# Fitting an antibody Fv to a halobacterial cupin

The target is a cupin from Halobacteria, possibly one domain of it: MTLDAGEAVAAHDHPEREIVLYLIEGAIELTLDDEEYDLTAGDIVRFDGRREVSPRAIEPSVALILLAERSSD

The starting Fv: VH: EVQLLESGGGLVQPGGSLRLSCAASGFTFSRYSMSWVRQAPGKGLEWVSAIGNRGRRIYYADSVKGRFTISRDNSKNTLYLQMNSLRAEDTAVYYCVKSGQGDGPEGPEAMASWGRGTTVTVSS VL: QSVLTQPPSVSEAPGQRVTIACSGSSSIDESIDVSWYQQLPGKAPTLLIYYNDERASGVSDRFSGSKSGTSASLAISGLQSEDEADYYCAARDRSTRQWVFGGGTKVTVL

This is the structural model for those sequences.
């Protein structure tokens, strides 16, 4: 995923997945439901795909996004 | 261990005000949204208000909108509820509630950890 | 604004299974997640189930959740006297972002 400065992805979810986001370059404000997190290059975050996610780039950013199947129990 | 300790409850006359506090420990407070939930004597649970981790997203139940103000001070690990224009129907135990399990952003959107509550009585 | 409807009480003999329905035409649809809370007498509530069917940490596998369409259910198998409590479903309205609780169900072990 590549975002220009100020670019945002609308809130969305991936209900059957677990998400890992690795920020390779740049800076992102990551919104998960009502919560906001500042990410900088090298940061990794894992969250349940049922949460509504909306990344917004503070500066030009490159992120790796992995969508993994949720383990059943 | 997540700990949530409410204080500031008491007896107040109708039309009065109270400020509830919730001291949080055992997790990184500034990473989580918080809620207030209340329970009138012998009644069910009623959600009152929620606030995002940075205080930017704030929501209220219709029954308290305009009278109650939720806030947080992340430097003091404290959640607040300012209650104005109190009414008899506001009489309840008020619970401080943390979203998500554990210490990290990967927790679920759910009311995962609850304090012991503080009692507010509005009576003439 | 949305309403979640639960039966006011259910009861069963020890060792048996009970189910508690939670329904709401406008609060629960295919995309809305339901959570369940246990409140023991005189205690604060605790989270049992989130995301319809996921058990919270430390919750016995005797508790299970499910959701079908606009209806959710909590099941308690192998009913024990310590399961006597009030149980609440909850969901978050997508448009208002307000949480809504069901009215609660009192479980009695006979």

The site centres on an acidic stretch, running from loop residues D33 and D34 into a strand carrying E35, E36, Y37 and D38, with E29 alongside. Beside it lie a hydrophobic patch of L32, Y37 and V45, and a loop bearing R50, R51 and E52.

Binder residues carry HC or LC for heavy or light chain, and unprefixed residues are the target's. Numbering is sequential along each chain. All structures and binding effects here are computed, not measured. Each design is built on the best so far, called the reference, and compared with it.

## Design 1

HC Y32->F / LC Y51->N replaces two tyrosines. The first grazes E35, while the second rests against D48 and R50, making a backbone hydrogen bond with R50. Within the binder, the change does not appreciably alter predicted affinity.

LC N51 hydrogen-bonds to D48 and LC D33 settles against R50, perhaps compensating for the lost ring. The starting Fv remains the reference.

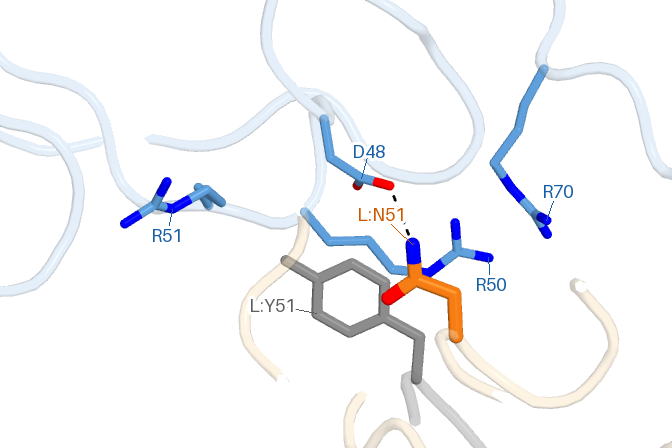
LC Y51->N near D48, R50, R51 and R70, with the old side chain gray, the new one orange and target residues blue. Throughout, dashed lines are the polar contacts of just the one model drawn; some don't hold up in repeat predictions, and the text doesn't count them.

## Design 2

In HC R31->E / LC R92->Y, the first arginine lies against Y37 with a backbone hydrogen bond, and the second pairs with D34. Per the model, these edits probably lower affinity sharply.

No reliable pose emerges. Removing two positive charges while adding a carboxylate plausibly suits this acidic surface poorly.

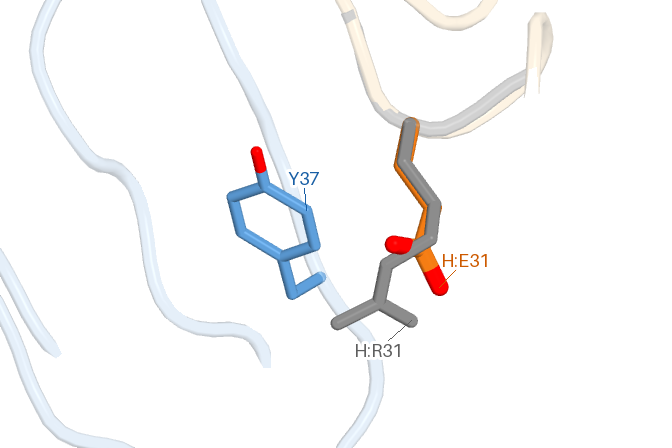
HC R31->E beside Y37, laid onto the reference pose.

## Design 3

Next is HC R31->G / HC P105->I / LC D33->Y. HC R31 contacts Y37, HC P105 in CDR-H3 covers Y37 and V45, and LC D33 hardly reaches R50. Once these edits are in the sequence, predicted affinity is higher, and this becomes the reference.

HC G31 keeps the backbone bond to Y37, which needs no side chain. HC I105 extends the packing to L32 and retains a backbone bond to R51, while LC Y33 leans on R50. Fuller packing may explain the gain, though no edit can be credited alone.

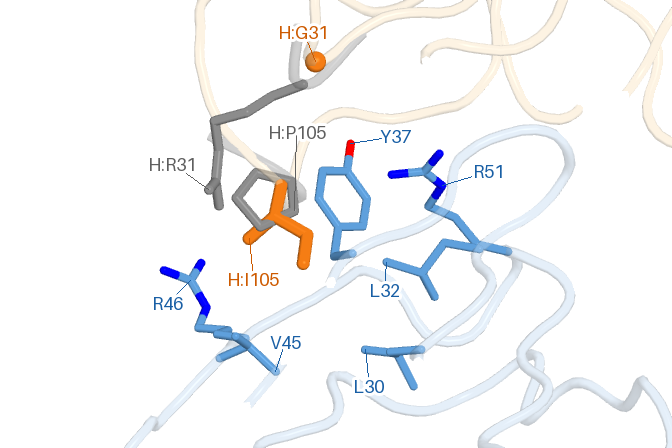
HC P105->I and HC R31->G with L32, Y37, V45 and R51.

## Design 4

HC N53->K / HC R57->N / HC G107->W alters CDR-H2 and CDR-H3. HC N53 sits on E35 and hydrogen-bonds to the E36 backbone, HC R57 touches D34 and pairs with E36, and HC G107 has a backbone bond to R51. The combination is expected to weaken binding.

The Fv docks differently: HC K53 reaches D38 and D43, HC N57 bonds to the E36 backbone, and HC W107 covers Y37 and V45. These contacts apparently fail to repay the loss of the original arrangement.

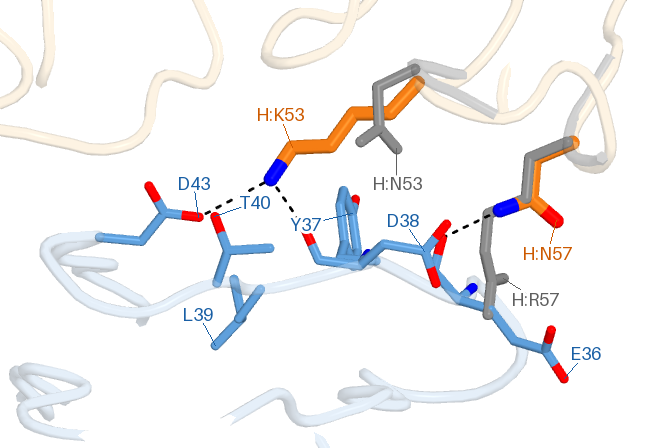
HC N53->K and HC R57->N near E36, D38 and D43, with the old binder laid onto the new pose.

## Design 5

HC I105->E / HC E109->K / LC R94->K changes the isoleucine on the hydrophobic patch, a glutamate close to the like charges of D33 and D34, and an arginine contacting D13 and E52. Within the binder, the change leaves computed affinity about the same, so the reference stands.

HC E105 and LC K94 find no steady partners, and HC K109 only brushes the target. Relief of repulsion may offset the lost packing.

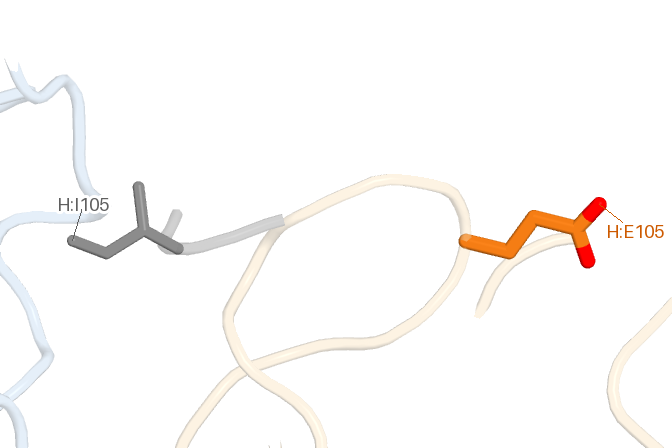
HC I105->E, with the old binder laid onto the new pose and no target residue close enough to draw.

## Design 6

HC S33->Y / HC R54->Y / HC R56->Y places three rings along the acidic strand. HC S33 has a backbone bond to E35, HC R54 pairs with E29 and D38 and bonds to the E36 backbone, and HC R56 pairs with E29. Per the model, affinity probably falls steeply.

The complex cannot be placed confidently. Tyrosine cannot replace those salt bridges, and its bulk may also crowd the strand.

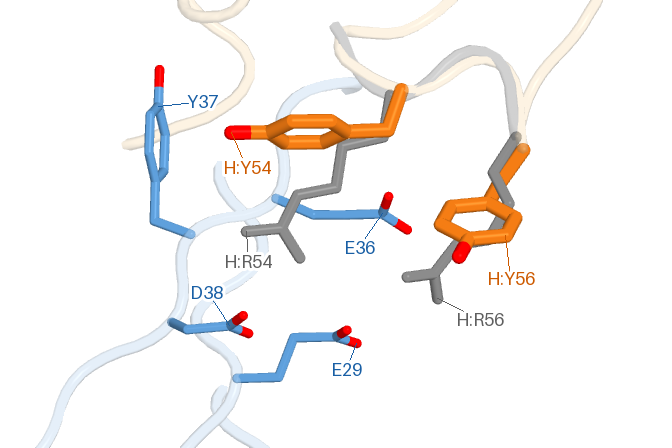
HC R54->Y and HC R56->Y near E29, E36, Y37 and D38, laid onto the reference pose.

## Design 7

HC Y32->V / HC I105->R / LC R92->Y replaces, respectively, a glancing contact with E35, the packing on the hydrophobic patch and a salt bridge to D34. With these in the sequence, predicted affinity is essentially unchanged, and the reference stays.

HC R105 pairs with E18 and bonds backbone to backbone with D48, though it sits near the positive R46. LC Y92 has no lasting contact. CDR-H3 seems able to trade one set of partners for another.

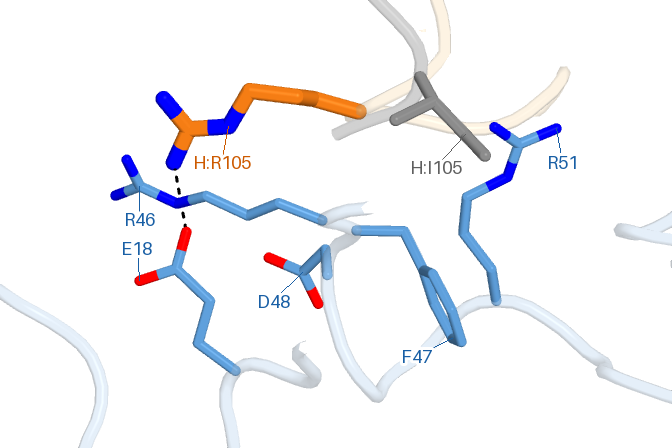
HC I105->R among E18, R46, F47, D48 and R51, with the old binder laid onto the new pose.

## Design 8

In HC G107->P / LC Y51->I, the glycine has a backbone bond to R51 and the tyrosine lies against D48 and R50. The pair is expected to weaken binding greatly.

There is no dependable pose to inspect. Proline may forbid the backbone shape that meets R51, although the branched isoleucine could also fit badly.

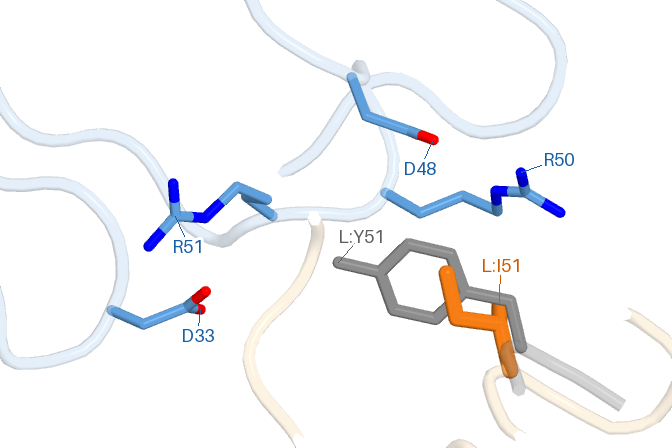
LC Y51->I with D33, D48, R50 and R51.

## Design 9

HC Y32->G / HC N53->Y / HC I105->L changes the tyrosine skimming E35, the asparagine bonded to the E36 backbone, and the isoleucine over L32, Y37 and V45. Within the binder, this change greatly decreases predicted affinity.

The docking is uncertain. Leucine is chemically conservative, so suspicion falls more on a bulky ring at HC 53 or a CDR-H1 loosened by glycine.

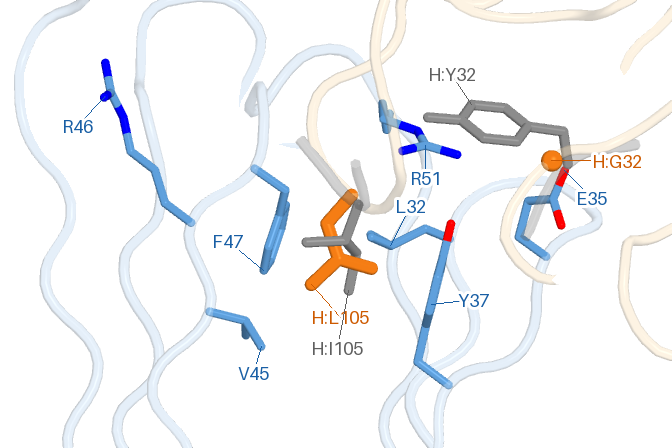
HC I105->L and HC Y32->G near L32, E35, Y37, V45 and R51.

## Design 10

HC N53->I / LC Y51->R replaces the asparagine on E35 and E36 and the tyrosine on D48 and R50. Per the model, the pair probably lowers affinity by a wide margin.

No pose is trustworthy. Lysine, tyrosine and isoleucine at HC 53 have all accompanied losses, suggesting that the small amide suits the strand backbone, though each came with other edits.

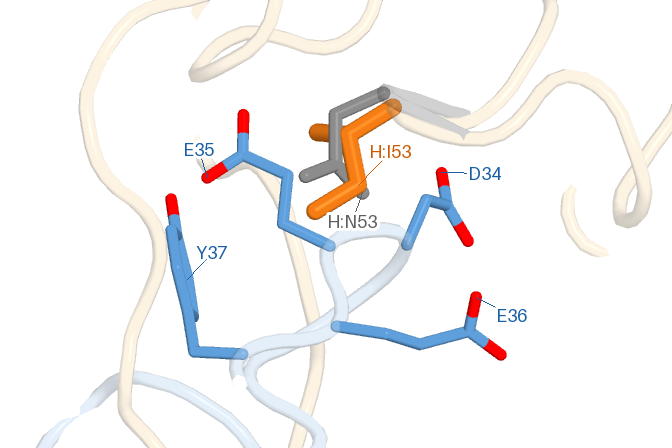
HC N53->I beside D34, E35, E36 and Y37, laid onto the reference pose.

## Design 11

In HC Y32->W / HC R57->K, the tyrosine scarcely meets E35, while the arginine rests on D34 and pairs with E36. Once both edits are in, predicted affinity is higher, and both carry forward into the reference.

HC W32 still only grazes E35. HC K57 lies along T31, D34 and E36 without the salt bridge. These contacts do not readily explain the gain.

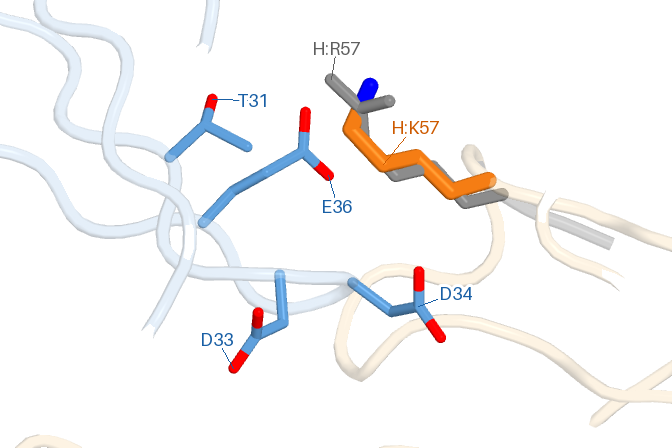
HC R57->K with T31, D33, D34 and E36.

## Design 12

HC E109->K / HC M111->L / LC I32->T reverses a charge lying against D33 and changes two residues with no steady target contact. It is expected to weaken binding.

HC K109 forms salt bridges with D34 and E35, but HC S99 loses E35, LC R97 loses D34 and LC Y51 loses D48. The other two edited residues still make no steady contact, so any harm from them is presumably indirect, perhaps through loop support.

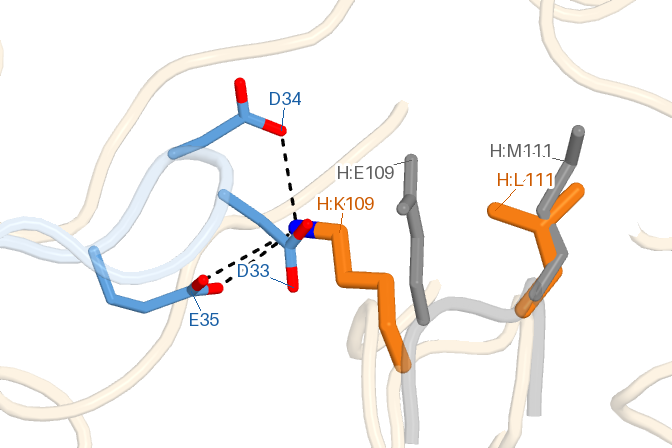
HC E109->K and HC M111->L with D33, D34 and E35.

## Design 13

HC G104->N / LC R92->Y / LC R94->Y replaces a glycine with a backbone bond to R51 and two CDR-L3 arginines, one paired with D34, the other with D13 and E52. Within the binder, the change sharply decreases computed affinity.

No convincing complex results. LC Y92 was tolerated in design 7, so losing both arginines, or the glycine's flexibility, seems a likelier cause than that edit alone.

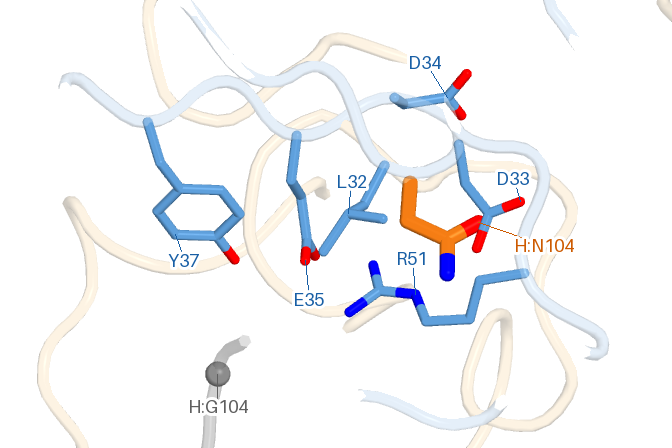
HC G104->N near L32, D33, E35, Y37 and R51, laid onto the reference pose.

## Design 14

In HC G31->S / HC R56->A / LC Y33->K, the glycine now lightly touches E35 and Y37, the arginine bridges E29 and E36, and the tyrosine leans on R50. Per the model, these edits probably lower affinity severely.

The pose is unresolved. Alanine cannot make the salt bridges, and lysine would bring positive charge toward R50; either could be costly.

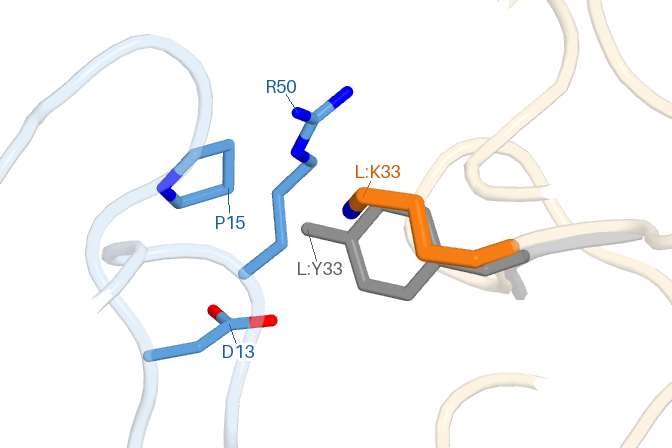
LC Y33->K near D13, P15 and R50, laid onto the reference pose.

## Design 15

HC R56->K / HC E109->H / LC Y51->K changes the arginine on E29 and E36, the glutamate against D33, and the tyrosine on D48 and R50. With these in place, predicted affinity is far lower.

Again the geometry is uncertain. Both basic replacements of LC Y51 have accompanied large losses, consistent with repulsion from R50. Lysine may also be a poor substitute for the broad guanidinium of HC R56.

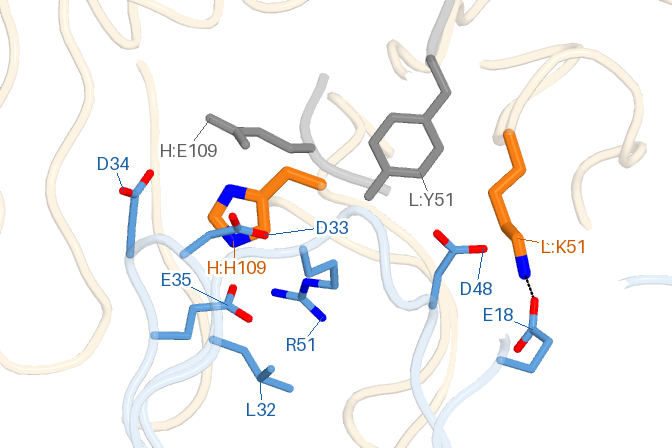
HC E109->H and LC Y51->K near D33, D34, E35, D48 and R51.

## Design 16

HC Q101->E / HC P108->Y / HC E109->K lies wholly in CDR-H3. The first two residues have no steady target contact, and the third sits against D33. The combination is expected to improve binding, and it becomes the reference.

HC K109 pairs with D34 and E35, and HC W32 now packs against E35 and R51. HC E101 and HC Y108 gain no steady partners. The same salt bridges form and the same three contacts disappear as in design 12, so the accompanying edits probably decide the difference, perhaps through loop shape.

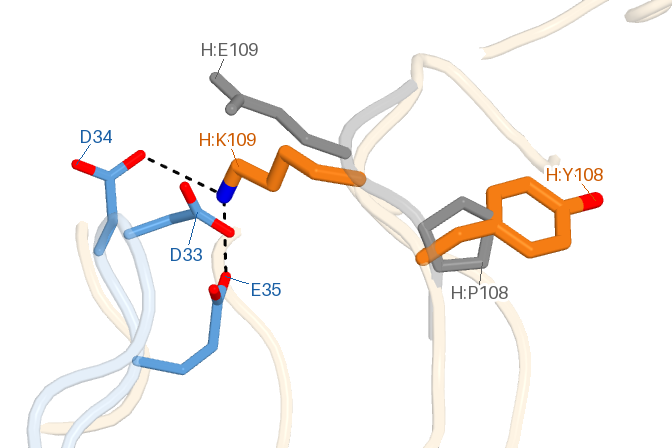
HC E109->K and HC P108->Y with D33, D34 and E35.

## What this target wants

The best overall is design 16, predicted to bind far better than the start. It carries HC R31->G / HC Y32->W / HC R57->K / HC Q101->E / HC P105->I / HC P108->Y / HC E109->K / LC D33->Y.

Its sequence: VH: EVQLLESGGGLVQPGGSLRLSCAASGFTFSGWSMSWVRQAPGKGLEWVSAIGNRGRKIYYADSVKGRFTISRDNSKNTLYLQMNSLRAEDTAVYYCVKSGEGDGIEGYKAMASWGRGTTVTVSS VL: QSVLTQPPSVSEAPGQRVTIACSGSSSIDESIYVSWYQQLPGKAPTLLIYYNDERASGVSDRFSGSKSGTSASLAISGLQSEDEADYYCAARDRSTRQWVFGGGTKVTVL

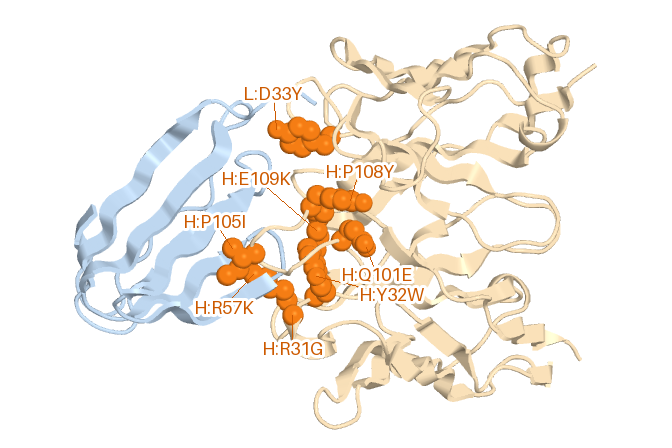
The whole final complex, target pale blue and binder pale orange, with side chains that differ from the start as orange spheres.

The predictions favor positive charge facing the acids: HC R54 and HC R56 around E29, E36 and D38, HC K109 and LC R92 at D34, and LC R97 at E52. Close to the strand they favor small residues, with HC G31, HC S33 and HC N53 supplying hydrogen bonds.

HC I105 covers L32, Y37, V45 and F47, although charged replacements were tolerated in combination. Around R50 and R51, the favored residues are aromatic (HC W32, LC Y33 and LC Y51), with LC E54 pairing to R50 and HC E106 to nearby R46.

Because edits always came in groups, the cautions are inferences. The predictions favor keeping the glycines at HC 104 and HC 107 and the arginines at HC 54 and HC 56, and avoiding bulk at HC 33 or HC 53, an acid at HC 31, and positive charge facing R50.